The surface this binder covered was a patch of loops and adjoining helices, where aromatic and aliphatic side chains lay among charged ones. It belonged to a NodB homology domain-containing protein from Chloroflexota.

Target sequence: MSNFRVALTFDAEHPDRPHHLVGSEDRLRETLGSLNVHGTFFVQGRWAEAFPDQARRIADDGHLIGNHSHYHAKMHLLTEAGLMEDIKTAAGAIETICKRDPAPWFRSPFGAGAKDPRVRAALEQLGYKQVLWSASGDDWDHRETAQHMEDAAVASTLAHGDGAILLFHTWPSYTHEKISRIVARLREEGATFVTVDQLEPEEIPENFGEVDW

Starting minibinder, 71 residues: MKKEEVLEKAIKYFKETLKDGRGESYKEQYDFINKLFKENDELTDSEEKKIIEIVFSGVELDEEKAKKEVF

Predicted complex (target, then binder):
């Protein structure tokens, strides 16, 4: 199979992590630009508030911007009022800082609550579609090497094939180190890179089994 | 202090410090939670991690669901 679409997606999150070094998101941005790739960034509202210049530059590069909760919440643990306020507050922060409406693209932090009827109803009411993933190298997992992450990202993407949604985060060093090689290897296999809005609704996973967090 | 009380105090603190849309310093928030952890000797590392992940989740937590998630 020589031509297939891959959506690179990045969760931009955790304003409180000390290993969020100034310049790492810019390095990722510059690398994606040099590769002529637009991705999808799911932006946490509190992260955007903490790093507004970085959040704005991601949007200015023309990447698709989605909503990643304001507080990086496990959505199913919020009350109904908390759930609605979290989603709306994140949208407001993203609009103010990034000058982008993130609707309809939402990704639940941790994938948590994706099957919860209250979470699904709240997303629908606010005009959001849940966007999970179909491929990952687990770039967050420091128990493995960067090379292992690269290999797993490529292998899981190829195993899914056309319309794969590949999950990354903006903060792990493994992602900055390996994204060029991952793109090159996938291109060698015939991948073209799209943003999530270029996939058909039925190609986007909205839930999966409970994930241990 | 009992471990359920740690979660309850953490939820109250973060709700009150986040409720007006301004964030406290993340250092102050972490210093508070770590002080509570030191005042309890029953929490596992896994429970502490879950508490941290939950209390940054926002203003309107369902406390019974939070307890079930952690404990």

Nothing here was measured: the structures were predicted, and each outcome came from comparing modelled interfaces. Every variant was built on the best design so far, called the reference. Replaced residues always belong to the binder, and their contact partners to the target.

The first variant was p.Glu53Phe + p.Ser57Tyr + p.Asp62Arg + p.Glu69Asp. Glu53 and Glu69 had formed salt bridges with the target's Lys74 and touched Phe110 and Leu77, respectively. Ser57 had met Ala73 and the Lys74 backbone, while Asp62 paired backbones with Leu77. It ranked far worse, with no reliable placement on the target. Disturbing both salt bridges or adding bulk may have contributed.

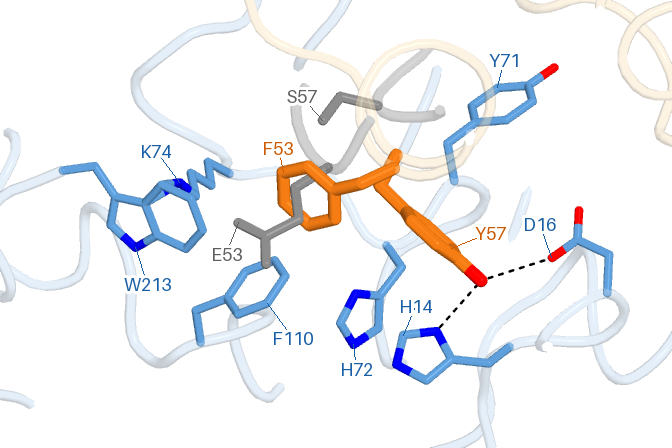
Close-up of p.Ser57Tyr + p.Glu53Phe near target Tyr71, Lys74 and Phe110, with old side chains gray, new ones orange and target residues blue. The close-ups each come from a single predicted structure, whose polar contacts are dashed; the text goes by what most predictions agree on, which may be fewer bonds.

In p.Leu18Met + p.Tyr26Asn + p.Asp62Ser, Leu18 had rested on the target's Tyr71, Tyr26 had covered Pro15, Asp16 and Arg46, hydrogen bonding to the last, and Asp62 had held the Leu77 backbone. This also ranked far worse. Its position was too uncertain to blame any one replacement.

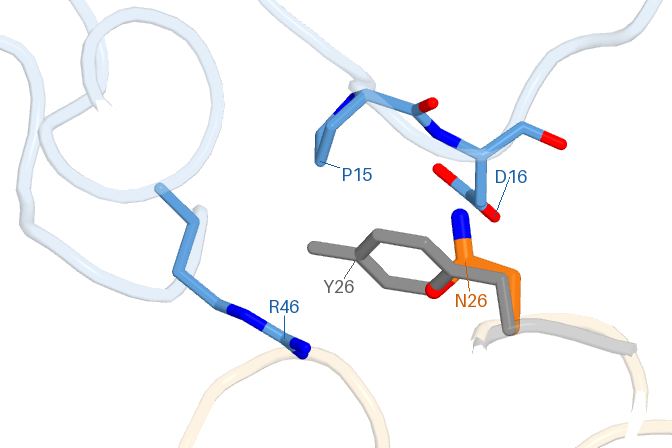
Close-up of p.Tyr26Asn by target Pro15, Asp16 and Arg46, with the variant overlaid on the reference pose.

Next came p.Leu18Ile + p.Phe56Met + p.Lys65Arg + p.Glu69Lys. Leu18 had touched Tyr71, Phe56 had grazed Arg46 and Tyr71, Lys65 had sat near Arg118, and Glu69 had engaged Lys74 and Leu77. The variant ranked worse and could not be placed with confidence. Putting a positive charge beside the target's Lys74 was one plausible cause.

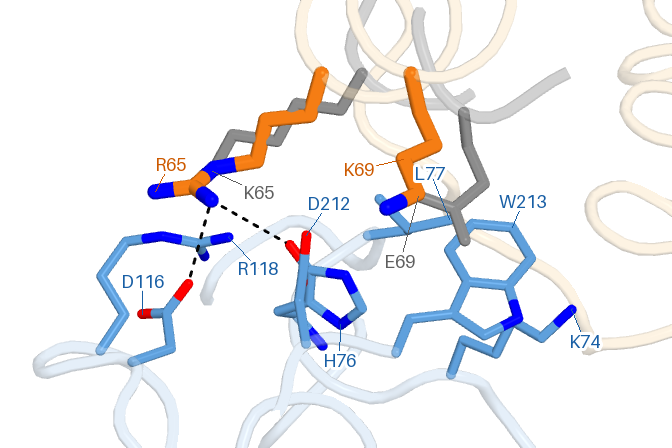
Close-up of p.Lys65Arg + p.Glu69Lys near target Lys74, Leu77, Asp116 and Arg118.

The replacement p.Glu24Val changed a loop residue with no lasting target contact. The ranking held about level. Valine found no partner either, which probably explained the indifference.

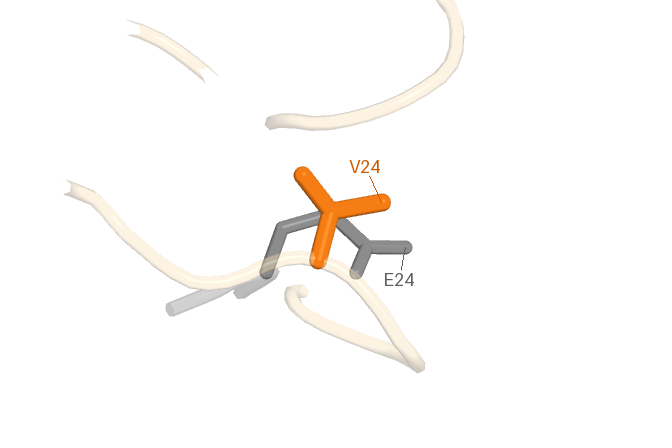
Close-up of p.Glu24Val, with no target residue near enough to draw.

With p.Leu18Ser, the leucine lying against the target's Tyr71 became small and polar. It ranked about the same. Serine merely brushed Arg46, suggesting that the leucine contact had been dispensable.

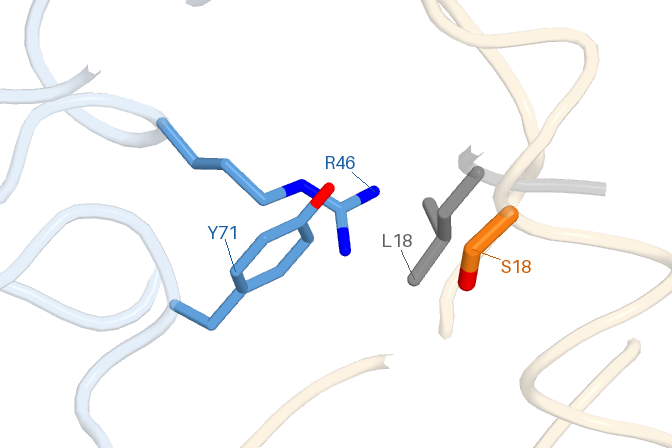
Close-up of p.Leu18Ser with target Arg46 and Tyr71.

On its own, p.Lys65Arg kept a positive charge where lysine had neighboured the target's Arg118. The rank was essentially unchanged. Arginine formed a salt bridge with Asp116, bonded to the His76 backbone and touched Leu77, but repulsion from Arg118 may have offset these gains.

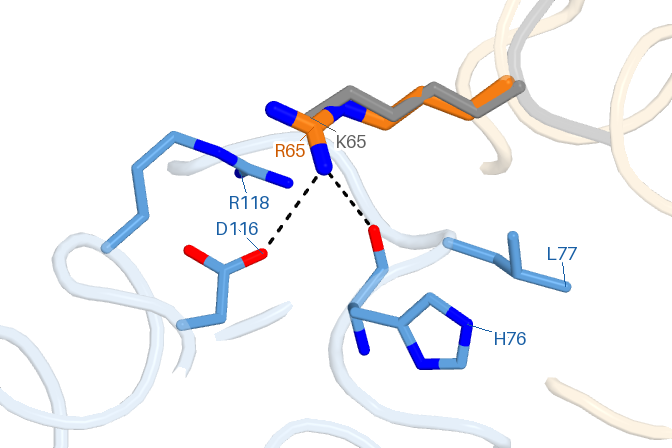
Close-up of p.Lys65Arg with target His76, Leu77, Asp116 and Arg118.

The variant p.Leu18Met + p.Tyr26Lys + p.Phe56Val revisited Leu18 on Tyr71, Tyr26 across Pro15, Asp16 and Arg46, and Phe56 at the fringe of Arg46 and Tyr71. It ranked alongside the reference. Met18 reached Arg46 and Tyr71, Lys26 retained only Asp16, and Val56 had no stable partner. Neither aromatic ring appeared essential in this combination.

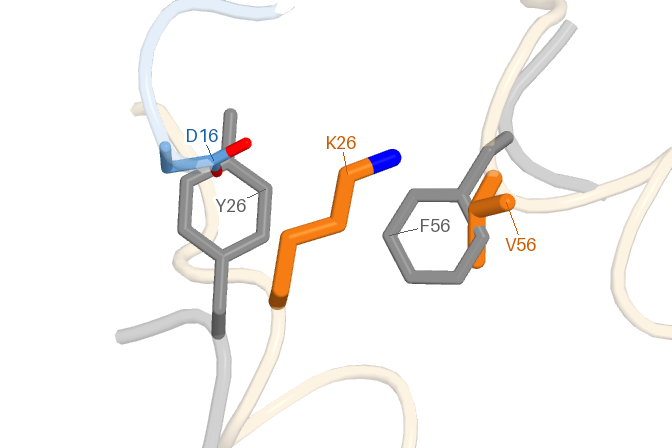
Close-up of p.Tyr26Lys + p.Phe56Val by target Asp16, with the reference binder overlaid on the new pose.

In the third helix, p.Glu53Asn replaced the glutamate that paired with the target's Lys74 and touched Phe110. It ranked far better and became the reference. Asparagine gave up the salt bridge but stayed against Phe110, while the binder's Val59 gained contact with Leu78, Gly82 and Glu85. A shorter, neutral side chain may have suited the aromatic neighbour and let the following loop settle more closely.

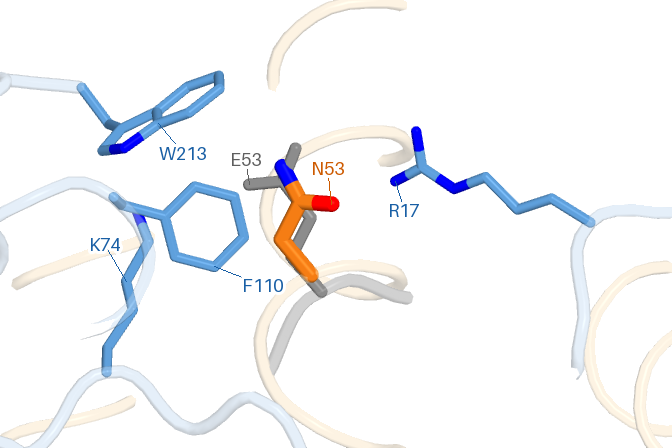
Close-up of p.Glu53Asn with target Arg17, Lys74, Phe110 and Trp213.

Then came p.Gln29Glu + p.Asn40Ala + p.Ser57Thr. Gln29 had skimmed Arg46, Asn40 had no regular partner, and Ser57 now only grazed Tyr71 and Leu78. This ranked better, and all three were carried forward. Only Thr57 made steady target contact, against Tyr71. Its extra methyl group plausibly suited the ring, though it was never tested alone.

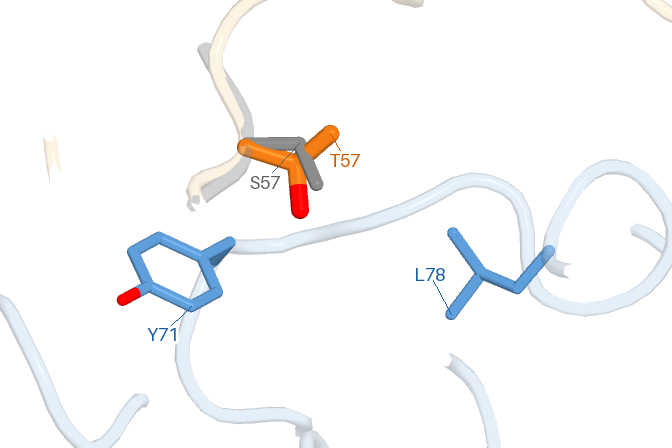
Close-up of p.Ser57Thr with target Tyr71 and Leu78.

The combination p.Tyr26Phe + p.Lys49Glu + p.Asn53Glu altered Tyr26 at Pro15, Asp16 and Arg46, Lys49 at Trp213, and Asn53, which in this reference bonded to Arg17 and touched Phe110. It ranked far worse. Phe26 lost the Arg46 hydrogen bond, Glu49 left Trp213, and Glu53 traded its contacts for the old Lys74 salt bridge. Undoing the earlier gain at position 53 probably explained part of the fall.

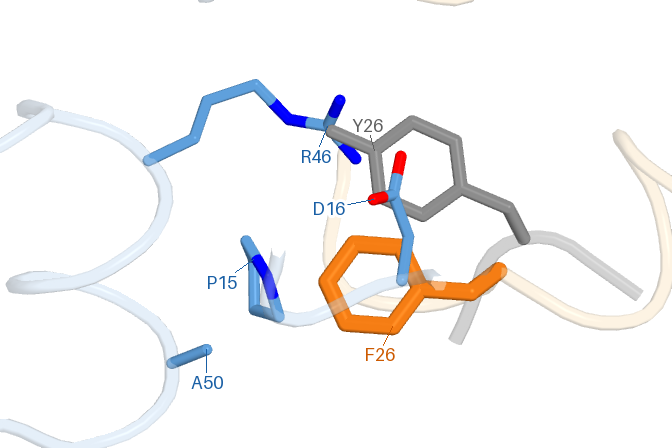
Close-up of p.Tyr26Phe with target Pro15, Asp16, Arg46 and Ala50.

In p.Asn53Glu + p.Thr57Met + p.Gly58Phe + p.Lys65Val, Asn53 had met Arg17 and Phe110, Thr57 had leaned on Tyr71, Gly58 had brushed that ring, and Lys65 had lain near Arg118. The result ranked far worse, without a dependable binding position. Besides restoring the glutamate, it may have crowded the loop and cost it glycine's flexibility.

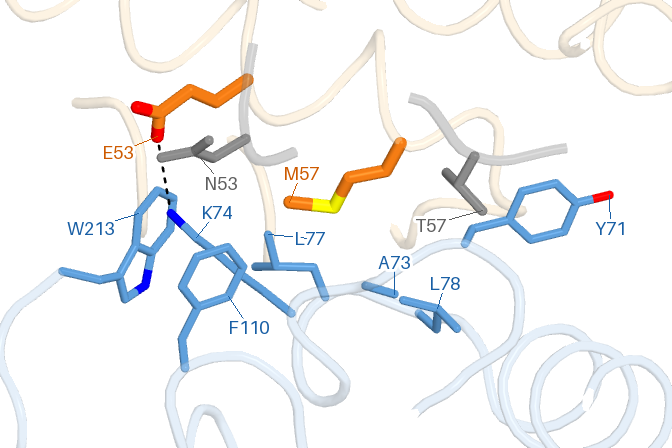
Close-up of p.Thr57Met + p.Asn53Glu near target Tyr71, Lys74 and Phe110.

The set p.Ile52Trp + p.Leu61Asp + p.Ala66Tyr + p.Glu69Leu changed Ile52, lightly touching Arg17, and three residues around the target's Leu77. Leu61 had also contacted Leu78, Ala66 had only grazed Leu77, and Glu69 had paired with Lys74. It ranked far worse and had no trustworthy placement. A charge against two leucines, added bulk and a missing salt bridge were all possible causes.

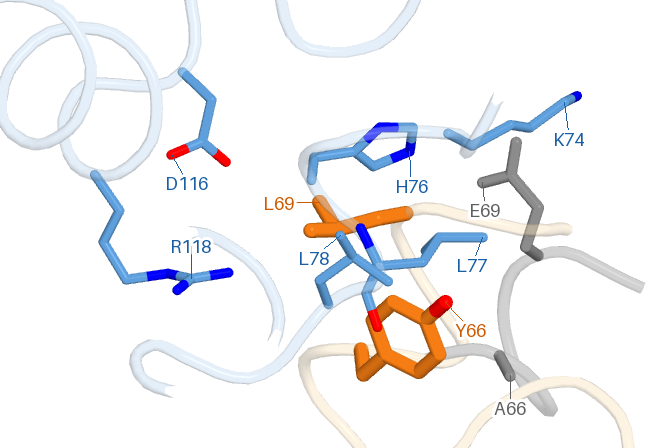
Close-up of p.Glu69Leu + p.Ala66Tyr near target Lys74, His76 and Leu77, with the variant overlaid on the reference pose.

For p.Tyr13Phe + p.Leu18Val + p.Gly23Lys + p.Lys38Ser, Tyr13 and Lys38 had lacked steady partners, Leu18's backbone had bonded to Tyr71, and Gly23 had skimmed Ala50. The variant ranked better and became the reference. Val18 lay against Tyr71, and both Val18 and Lys23 offered backbone hydrogen bonds to the target's Arg46. The set may have shaped this loop to receive the arginine, although no single replacement could be credited.

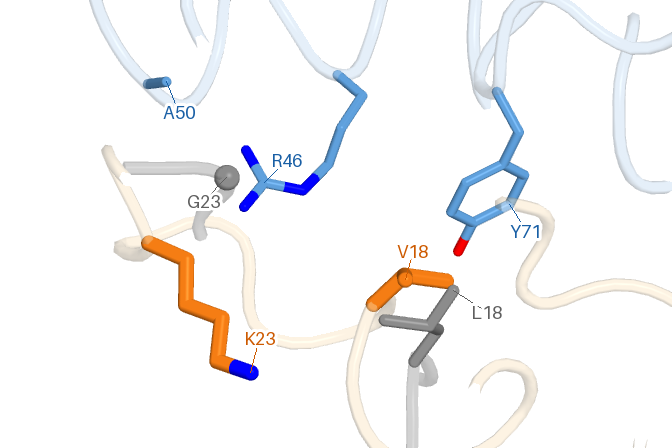
Close-up of p.Leu18Val + p.Gly23Lys with target Arg46, Ala50 and Tyr71.

The replacement p.Glu60Asn shortened and neutralized a residue that had gripped the target's Thr79 through both backbone and side chain. It ranked far worse. Asparagine kept the backbone pairing and touched Leu78 and Gly82, but lost the other Thr79 bonds, while the binder's Val59 slipped off Leu78, Gly82 and Glu85. Glutamate's reach and hydrogen bonding probably held this loop in register.

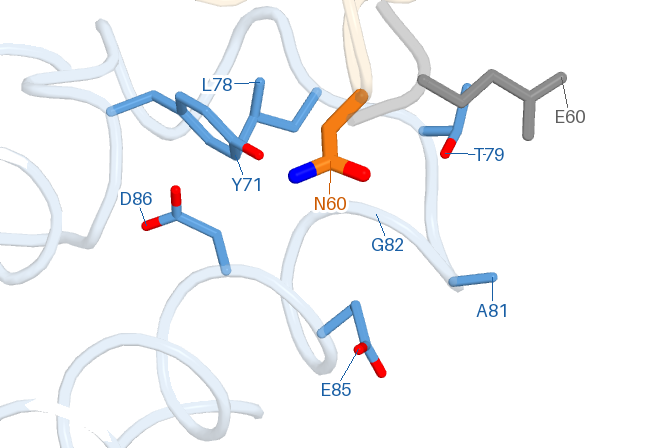
Close-up of p.Glu60Asn with target Leu78, Thr79, Gly82 and Glu85.

In p.Asp20Arg + p.Tyr26Phe + p.Lys49Gln + p.Val59Ile, Asp20's backbone and Tyr26 had bonded to Arg46, with Tyr26 also touching Asp16. Lys49 had grazed Trp213, and Val59 had nestled among Tyr71, Leu78, Gly82, Glu85 and Asp86. The ranking was far worse. Ile59 kept those neighbours and Phe26 touched Pro15, Asp16 and Arg46, but Arg20 and Gln49 had no firm partners. Hydrogen bonds from binder positions 18, 20 and 26 to Arg46 vanished, as did the bond from Asn53 to Arg17 and one from Glu60 to Thr79. Those losses likely mattered.

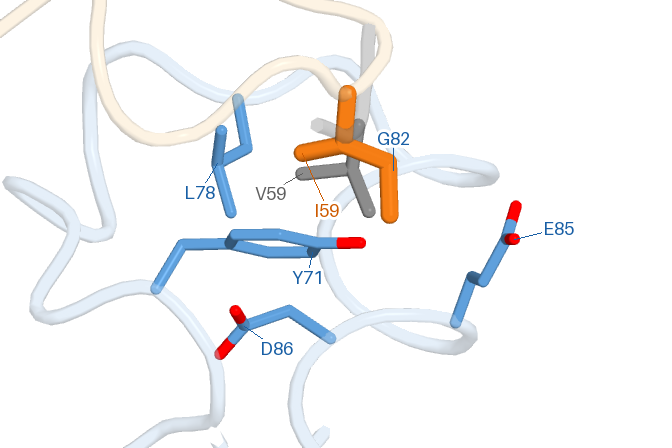
Close-up of p.Val59Ile with target Tyr71, Leu78, Gly82, Glu85 and Asp86.

With p.Lys65Glu, the charge beside the target's Arg118 was reversed. It ranked far worse. Glutamate touched Leu77 without pairing with Arg118, and the binder's Asn53 lost Arg17 and Phe110. Repulsion from the target's nearby Asp116 could explain why lysine and arginine both suited this position, although the local contacts did not account for the distant losses.

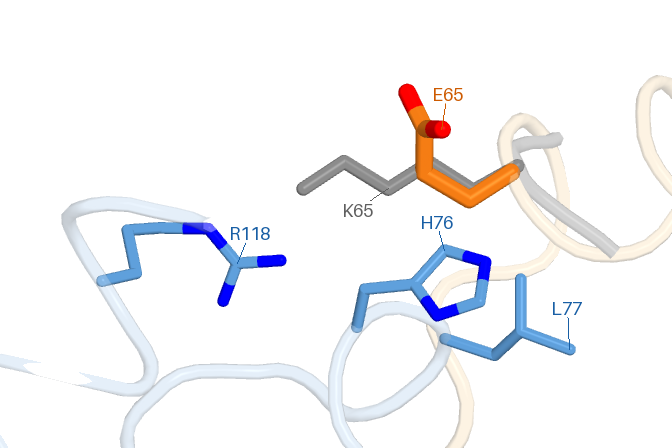
Close-up of p.Lys65Glu with target His76, Leu77 and Arg118.

The best design overall carried p.Tyr13Phe + p.Leu18Val + p.Gly23Lys + p.Gln29Glu + p.Lys38Ser + p.Asn40Ala + p.Glu53Asn + p.Ser57Thr. It ranked far better than the start, with a confidently predicted interface.

Final sequence: MKKEEVLEKAIKFFKETVKDGRKESYKEEYDFINKLFSEADELTDSEEKKIINIVFTGVELDEEKAKKEVF

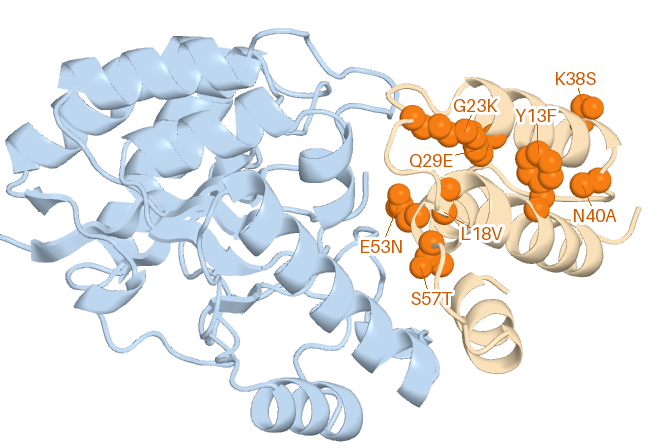
The final complex, with the target pale blue, the binder pale orange and side chains differing from the start as orange spheres.

For this target, the predictions favored a binder with neutral asparagine at 53 beside the target's Phe110, glutamate at 60 bonded to Thr79, and a positive side chain at 65. Single replacements supported each of these. The modelled interface also rested on Thr57 against the target's Tyr71, hydrophobic side chains at binder positions 54, 59 and 61 around Leu77 and Leu78, backbone pairing from 62 to Leu77, and an acid at 69 facing Lys74. On the other side, the backbone of binder residues 18 to 23 and the Tyr26 hydroxyl held the target's Arg46.

The clearest things to avoid were glutamate at 53 or 65 and asparagine at 60. Evidence against bulky replacements at 57, 58 and 66, a charge at 61, or losing the hydrogen bonds to Arg46 came only from combined replacements, and so was less certain.